A phenylalanine on a β-strand, with a leucine and a threonine following it, was the most distinctive residue of this site. The target was a T9SS type A sorting domain-containing protein from a candidate division WOR-3 bacterium, possibly just one domain of it, and the binder was a nanobody.

Target sequence: MKLGPNPLIGGFATLRYSLPKAGPAAVSVYDVSGRSVFLTRTPGHLVTGSLSLDMRSLSAGIYLVKVEAGDYSATQKLVVQK

Starting nanobody: QVQLVESGGGLVQAGGSLRLSCAASGYTFSLYESGWYRQAPGKERELVAGISSGGLISYYADSVKGRFTISRDNAKNTVYLQMNSLKPEDTAVYYCAAWHYRNVDKVYWGQGTQVTVSS

Predicted structure:
Amino acid sequence: MKLGPNPLIGGFATLRYSLPKAGPAAVSVYDVSGRSVFLTRTPGHLVTGSLSLDMRSLSAGIYLVKVEAGDYSATQKLVVQK
Amino acid sequence: QVQLVESGGGLVQAGGSLRLSCAASGYTFSLYESGWYRQAPGKERELVAGISSGGLISYYADSVKGRFTISRDNAKNTVYLQMNSLKPEDTAVYYCAAWHYRNVDKVYWGQGTQVTVSS
Repeated sequence: MKLGPNPLIGGFATLRYSLPKAGPAAVSVYDVSGRSVFLTRTPGHLVTGSLSLDMRSLSAGIYLVKVEAGDYSATQKLVVQK
Repeated sequence: QVQLVESGGGLVQAGGSLRLSCAASGYTFSLYESGWYRQAPGKERELVAGISSGGLISYYADSVKGRFTISRDNAKNTVYLQMNSLKPEDTAVYYCAAWHYRNVDKVYWGQGTQVTVSS
């Protein structure tokens, strides 16, 4: 998966993903305390695509973006600046 | 009783635009994720675009990215799909769908609306 812009200076982050197979997928964003600030799960059929994350209301800081689909799991750090 | 009612489909020339609407009732709309699927003759139903319950995450199949925009209005219990730069390969029945993130195996479906793009 590919996440940008990083650092994000306001606005929207884009997550580009290529999953090994179609199926249910989850995207989670956590702050440094481990609290989920965004969570979504699809019923499936997205092998490749892009996600737009509206980060405008979040505080500056470090966030973890995790994608899960079957056995696939990937996590990337996102730095949000104001 | 969960109901999803699509509208806004029709016949349009290539390069044109249509806006689909999906009116939802019978559940707490703001707690559910929503999406648009499409199915062309002889093909499997495919996810076109999805949007989280709060509207802060939206996602698209590569085939429609940059041309289609999903949005929602939780005050009106409605999901929209703005379709621009339409191509003949976008011809399909478009279905509104809703699901809870904790139970993605149970998807609620509308009856669908036909979109036909002529060359």

All structures and binding effects here came from computation, not experiment. Numbering ran sequentially along each chain, without an antibody scheme.

In the starting design, the first lead, CDR2 lay against that phenylalanine, target F38. Binder L56, S58 and framework Y60 made backbone hydrogen bonds with target D54, S52 and S50, as paired strands do. E33 in CDR1 hydrogen-bonded to target T40 and the R41 backbone, while CDR3 covered target L39 and P43.

## Variant 1: I57L and W99Q

Swapping I57L in CDR2 and W99Q in CDR3 reduced predicted binding. The nanobody docked differently: I57 had touched target F38, T40, L51 and L53, whereas L57 met V29, F38 and M55. Binder Q99 lost the tryptophan's packing on target P43 and its hydrogen bond to the R41 backbone. Either swap could have been responsible.

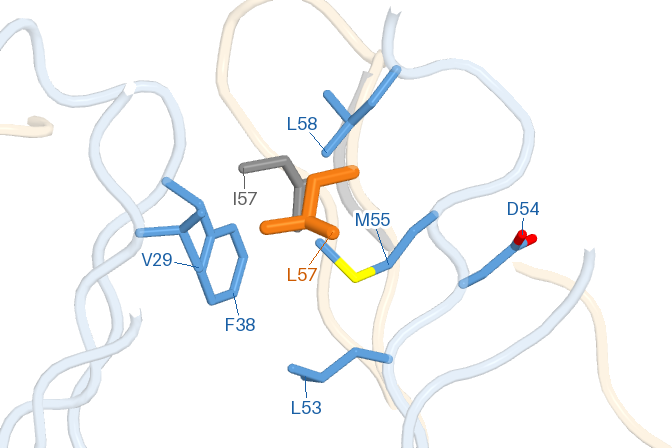
I57L near target V29, F38 and M55, with the old binder laid onto the new pose (old side chain gray, new orange, target residues blue). Here and below, any dashes link polar atoms that lie close in one sampled model; the text follows the consensus of the predictions, so the two can differ.

## Variant 2: I57S and S58F

With I57S and S58F in CDR2, the modelled interaction got weaker, and no reliable pose emerged. Serine may have been too small and polar for the largely hydrophobic patch around target F38 and L53, though the bulky ring introduced beside target S52 could also have mattered.

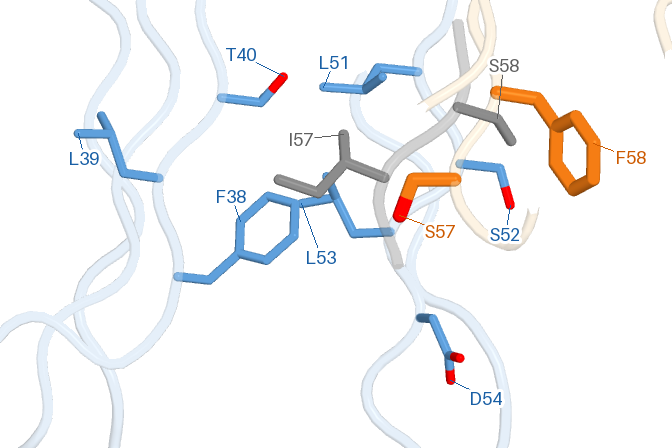
I57S and S58F beside target F38, T40, S52 and L53.

## Variant 3: L56Q

The single CDR2 swap L56Q greatly reduced predicted binding and left the nanobody's placement uncertain. Leucine had rested against target F38 and D54. Glutamine could in principle have made the same backbone bond to D54, so the likelier problem was a polar amide replacing a nonpolar surface.

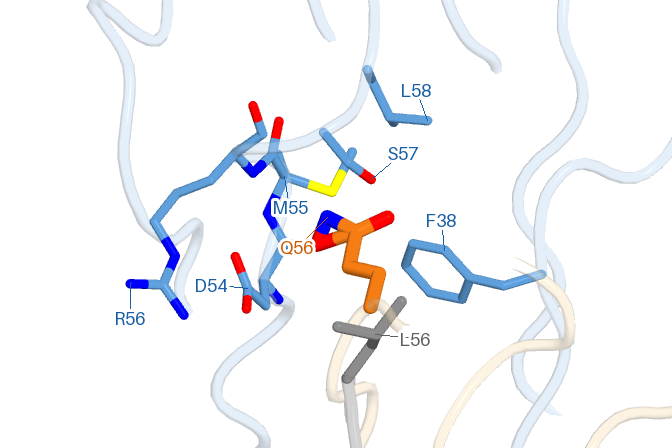
L56Q near target F38 and D54.

## Variant 4: I57L and Y101F

Pairing I57L with Y101F in CDR3 left predicted binding about unchanged. Binder F101 kept the contact with target L39, but the pose shifted, and L57 touched only target F38 and L58. Backbone hydrogen bonds to target R41 and D54 disappeared. The contacts did not explain why these losses cost so little.

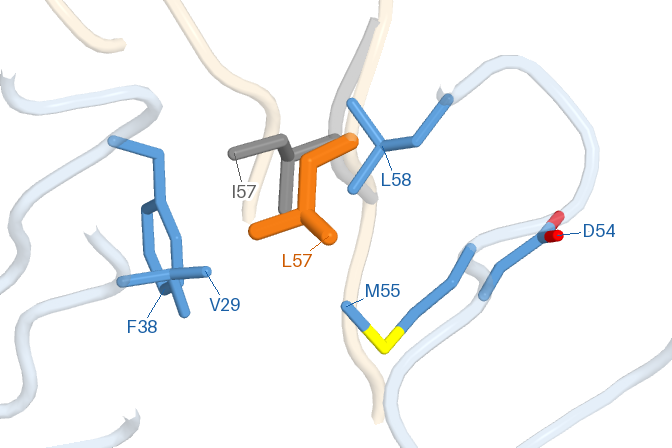
I57L near target F38 and L58, with the old binder laid onto the new pose.

## Variant 5: E33Y and Y59Q

The modelled interaction became much weaker with E33Y in CDR1 and Y59Q in CDR2. No dependable pose was found. The pair replaced both the carboxylate that bonded to target T40 and R41 and the ring that lay on target T42, L46 and L51, so their effects could not be separated.

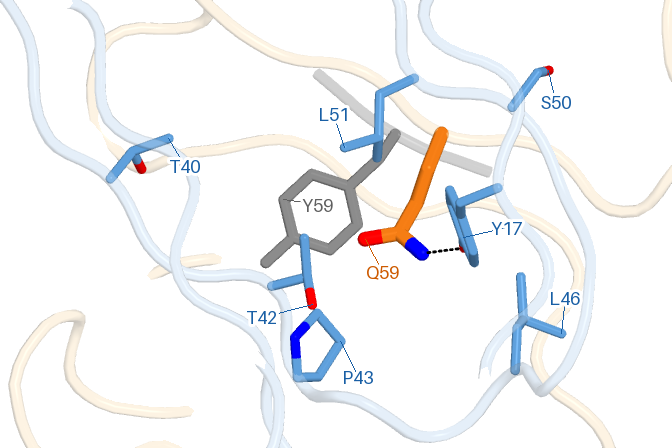
Y59Q among target T42, L46 and L51.

## Variant 6: Y101F

Alone, Y101F made no appreciable difference to predicted binding. Phenylalanine stayed on target L39 and also touched T40 and R41, suggesting that the tyrosine hydroxyl was dispensable. The starting design remained the current lead.

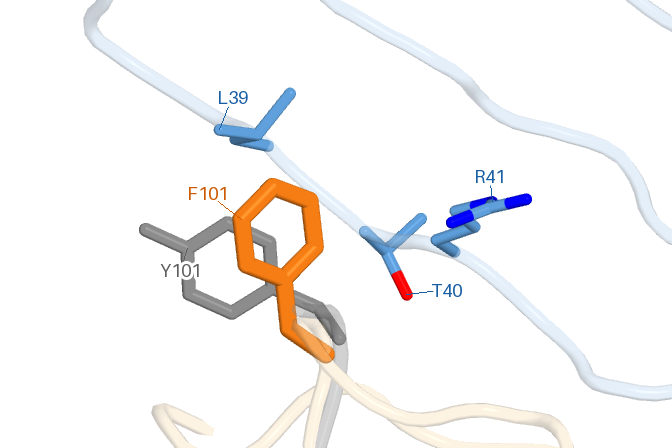
Y101F against target L39, T40 and R41.

## Variant 7: L56Y and Y101T

Together, L56Y and Y101T improved predicted binding, and both were carried forward. Binder Y56 kept leucine's contacts with target F38 and D54, perhaps offering F38 a broader, aromatic face. Binder T101 still touched target L39 and added packing and a backbone hydrogen bond with R41. Elsewhere, binder I57 gained target L39, while binder V104 lost target P24. Neither swap was tested alone.

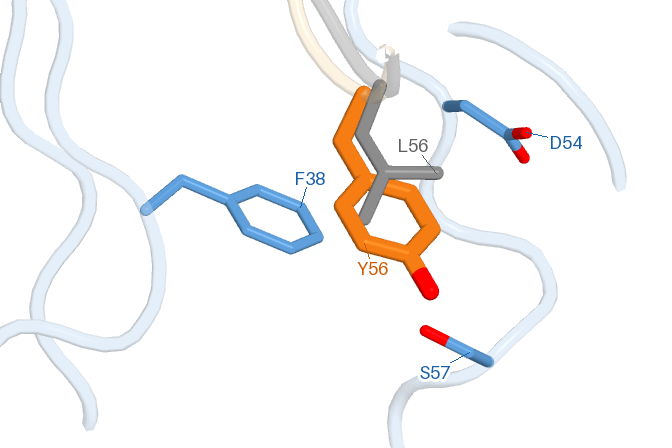
L56Y beside target F38, D54 and S57.

## Variant 8: S58M and R102Y

Adding S58M in CDR2 and R102Y in CDR3 made the modelled interaction much stronger, and this variant became the current lead. Methionine preserved the backbone bond to target S52 and added packing against F12 and S52. Binder R102 had lacked a stable partner, whereas tyrosine settled on target L39 and R41. Both swaps plausibly buried more surface, and removing a positive charge near target R41 may have helped, but their shares were unknown.

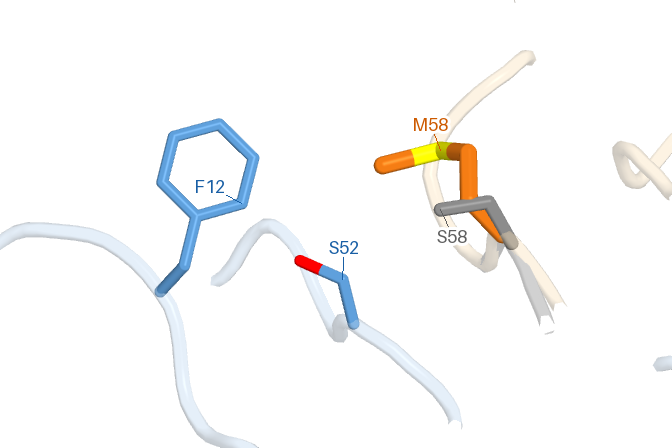
S58M with target F12 and S52.

## Variant 9: I57L

Made alone on the current lead, I57L improved predicted binding and was kept. Leucine held target F38, L39, T40 and L53 and gave up L51, so the contacts offered no clear reason for the gain. The same swap had brought no benefit in variants 1 and 4, suggesting that its value depended on the surrounding residues.

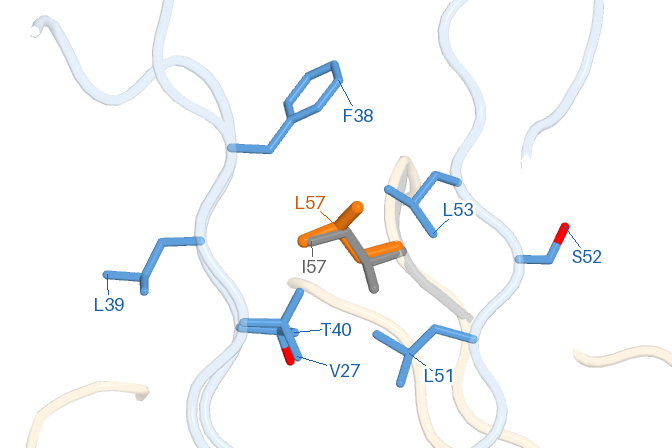
I57L among target F38, L39, T40, L51 and L53.

## Variant 10: Y56I and Y102E

Predicted binding was sharply reduced by Y56I with Y102E, and the complex had no trustworthy pose. Two aromatic rings went at once, one from target F38 and D54, the other from target L39 and R41. Any attraction between the new glutamate and R41 apparently failed to compensate.

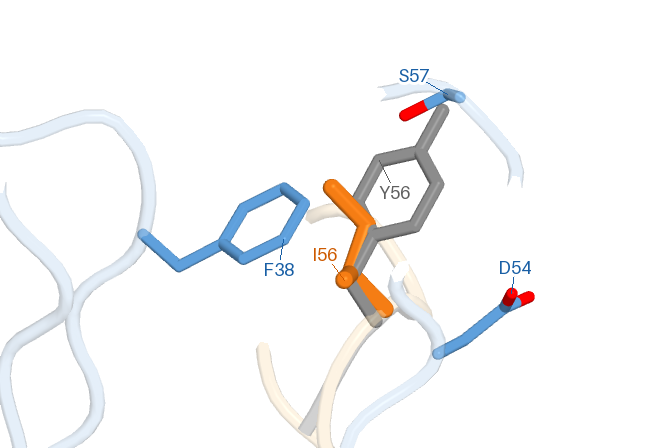
Y56I near target F38 and D54, with the variant laid onto the earlier pose.

## Variant 11: Y59V and V107T

Y59V in CDR2 and V107T in CDR3 gave a much weaker modelled interaction. Binder Y59 had covered target L46, G49 and L51, but in a different pose V59 sat on target F38 and L53. Binder T107 lost valine's contact with target P43. Either the smaller side chain at 59 or the more polar one at 107 could have unsettled the docking.

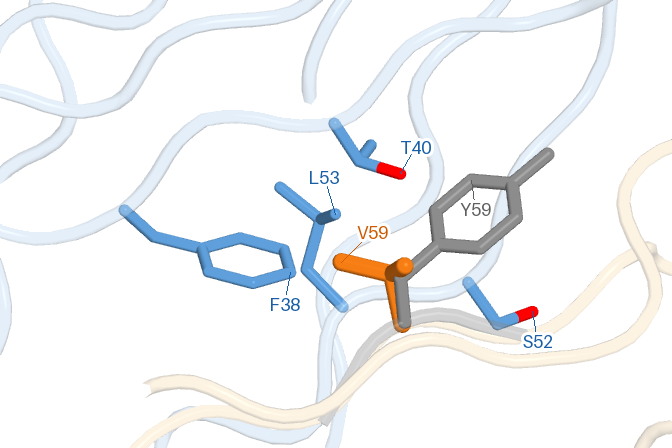
Y59V near target F38 and L53, with the old binder laid onto the new pose.

## Variant 12: Y102K and V104M

Two CDR3 swaps, Y102K and V104M, greatly reduced predicted binding. Lysine made no lasting contact where tyrosine had covered target L39 and R41, possibly because R41 repelled it. Methionine kept valine's contacts with target R41 and P43 and added T42, although its bulk may have carried a cost. Binder Y59 also lost target L51, and binder T101 lost target L39.

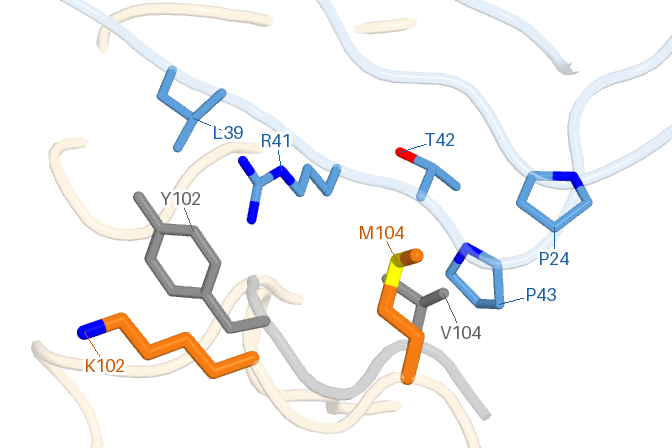
V104M and Y102K along target L39, R41, T42 and P43.

## Variant 13: V104D

With V104D alone, the modelled interaction got far weaker. Valine had rested on target R41 and P43, but aspartate only grazed them, and binder Y59 slipped off target L46 and G49. This position seemed to need nonpolar packing: a neighboring arginine did not guarantee a salt bridge to repay the cost of stripping water from a carboxylate.

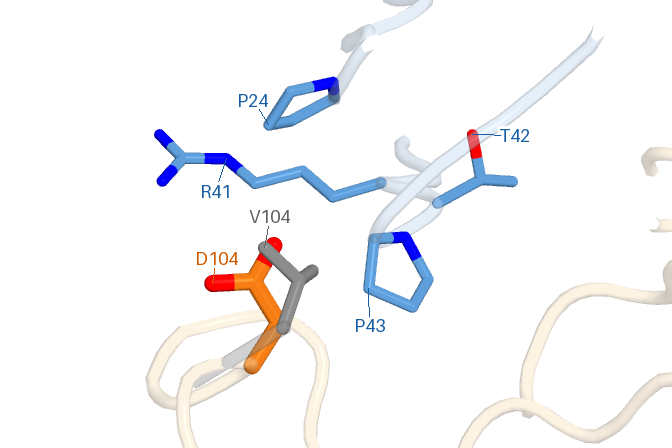
V104D near target R41, T42 and P43.

## Variant 14: E33Y and L57N

Combining E33Y with L57N caused a large reduction in predicted binding, and no pose could be assigned with confidence. Asparagine resembled leucine in size, but its amide probably suited target F38, L39 and L53 poorly. Tyrosine may also have disrupted the glutamate's hydrogen bonds to target T40 and R41.

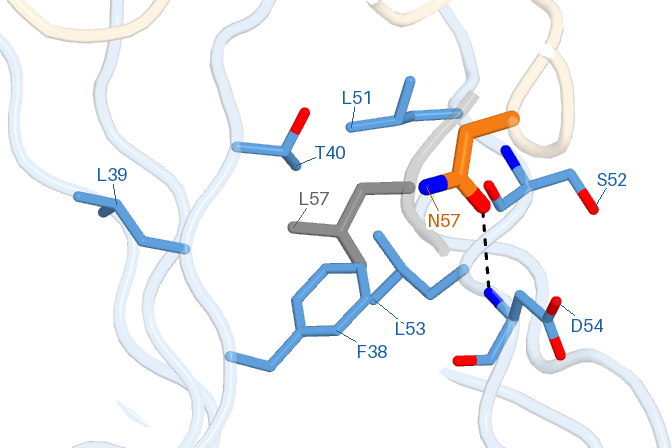
L57N near target F38, L39, T40 and L53.

## Variant 15: L57R

L57R by itself left the modelled interaction much weaker and the pose unresolved. A long, charged side chain presumably could not fit where leucine had nestled among target F38, L39, T40 and L53. This was the cleanest evidence that binder position 57 favored a hydrophobic residue.

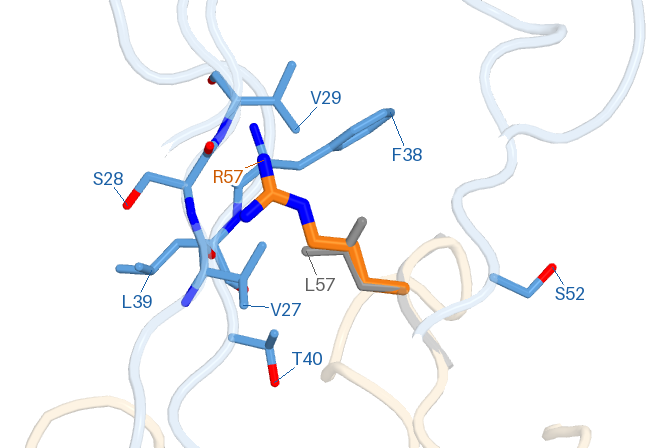
L57R near target V27, F38 and T40, with the variant laid onto the earlier pose.

## Variant 16: E33Q and Y59Q

Predicted binding was reduced with E33Q and Y59Q. Binder Q33 reproduced the glutamate's contacts. Binder Q59 lost target G49, kept L46 and L51, and gained hydrogen bonds to Y17 and T42. Because such bonds largely replace bonds to water, they may not have offset the loss of the ring at 59 or the charge at 33.

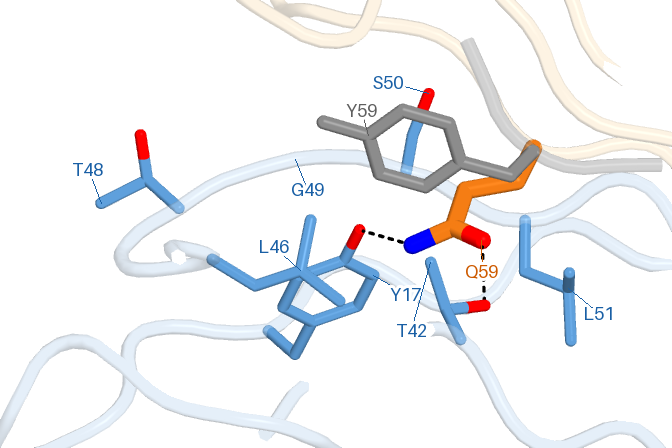
Y59Q among target Y17, T42, L46 and L51.

## Variant 17: Y56F and Y59V

The CDR2 swaps Y56F and Y59V weakened the modelled interaction greatly. The nanobody adopted another pose, in which F56 left target F38 and D54 for S57, and V59 moved to target F38, T40 and L53. The resemblance to variant 11 pointed toward Y59V, without clearing Y56F.

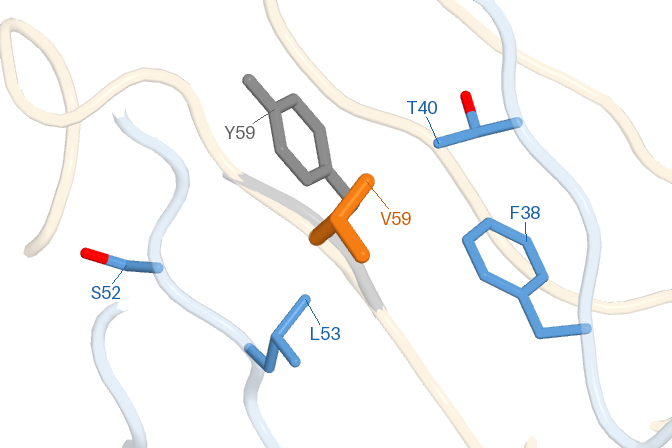
Y59V near target F38, T40 and L53, with the old binder laid onto the new pose.

## Variant 18: E33D and Y56V

After E33D and Y56V, predicted binding was much reduced. Aspartate, one carbon shorter than glutamate, only brushed target T40 and R41, without the hydrogen bonds. Valine lost the packing on target F38 and the backbone bond to D54, and binder Y59 left target L46 and G49. Both replacements may have lacked the necessary reach.

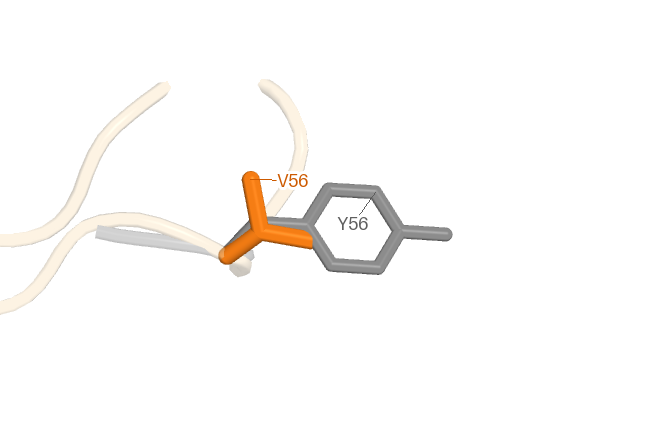
Y56V with the old binder laid onto the new pose and no target residue near enough to draw.

## The resulting design

Variant 9 was the best overall. It carried L56Y, I57L, S58M, Y101T and R102Y, with a confidently modelled interface and predicted binding greatly improved over the start.

Final nanobody: QVQLVESGGGLVQAGGSLRLSCAASGYTFSLYESGWYRQAPGKERELVAGISSGGYLMYYADSVKGRFTISRDNAKNTVYLQMNSLKPEDTAVYYCAAWHTYNVDKVYWGQGTQVTVSS

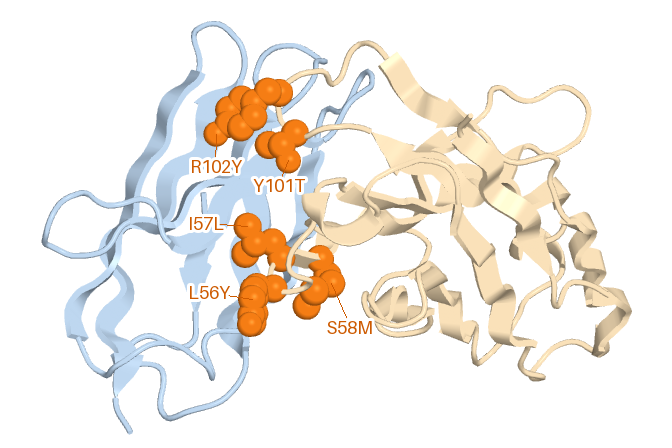
The whole final complex, with the target pale blue, the binder pale orange and the side chains changed from the start as orange spheres.

## What the target favored

The predictions favored a binder that paired its backbone with target S50, S52 and D54 and covered the adjoining surface with sizeable nonpolar or aromatic side chains. In CDR2, the best combination was Y56 against target F38, L57 in the target's F38 and L53 patch, M58 reaching target F12, and Y59 over target L46 and L51.

Along target L39 to P43, they favored keeping binder E33 for hydrogen bonding, an aromatic Y102 on target L39 and R41, and hydrophobic W99, V104 and V107 around target P43. Binder position 101 was more tolerant, accepting tyrosine, phenylalanine or threonine. Many of these preferences rested on paired swaps and so remained tentative.

The clearest things to avoid, according to the predictions, were polar or charged residues at nonpolar contacts: glutamine at binder position 56, arginine at 57 and aspartate at 104. Designs that shortened binder residue 33, or removed the ring at 59 or 102, also had weaker predicted binding, even when new hydrogen bonds appeared.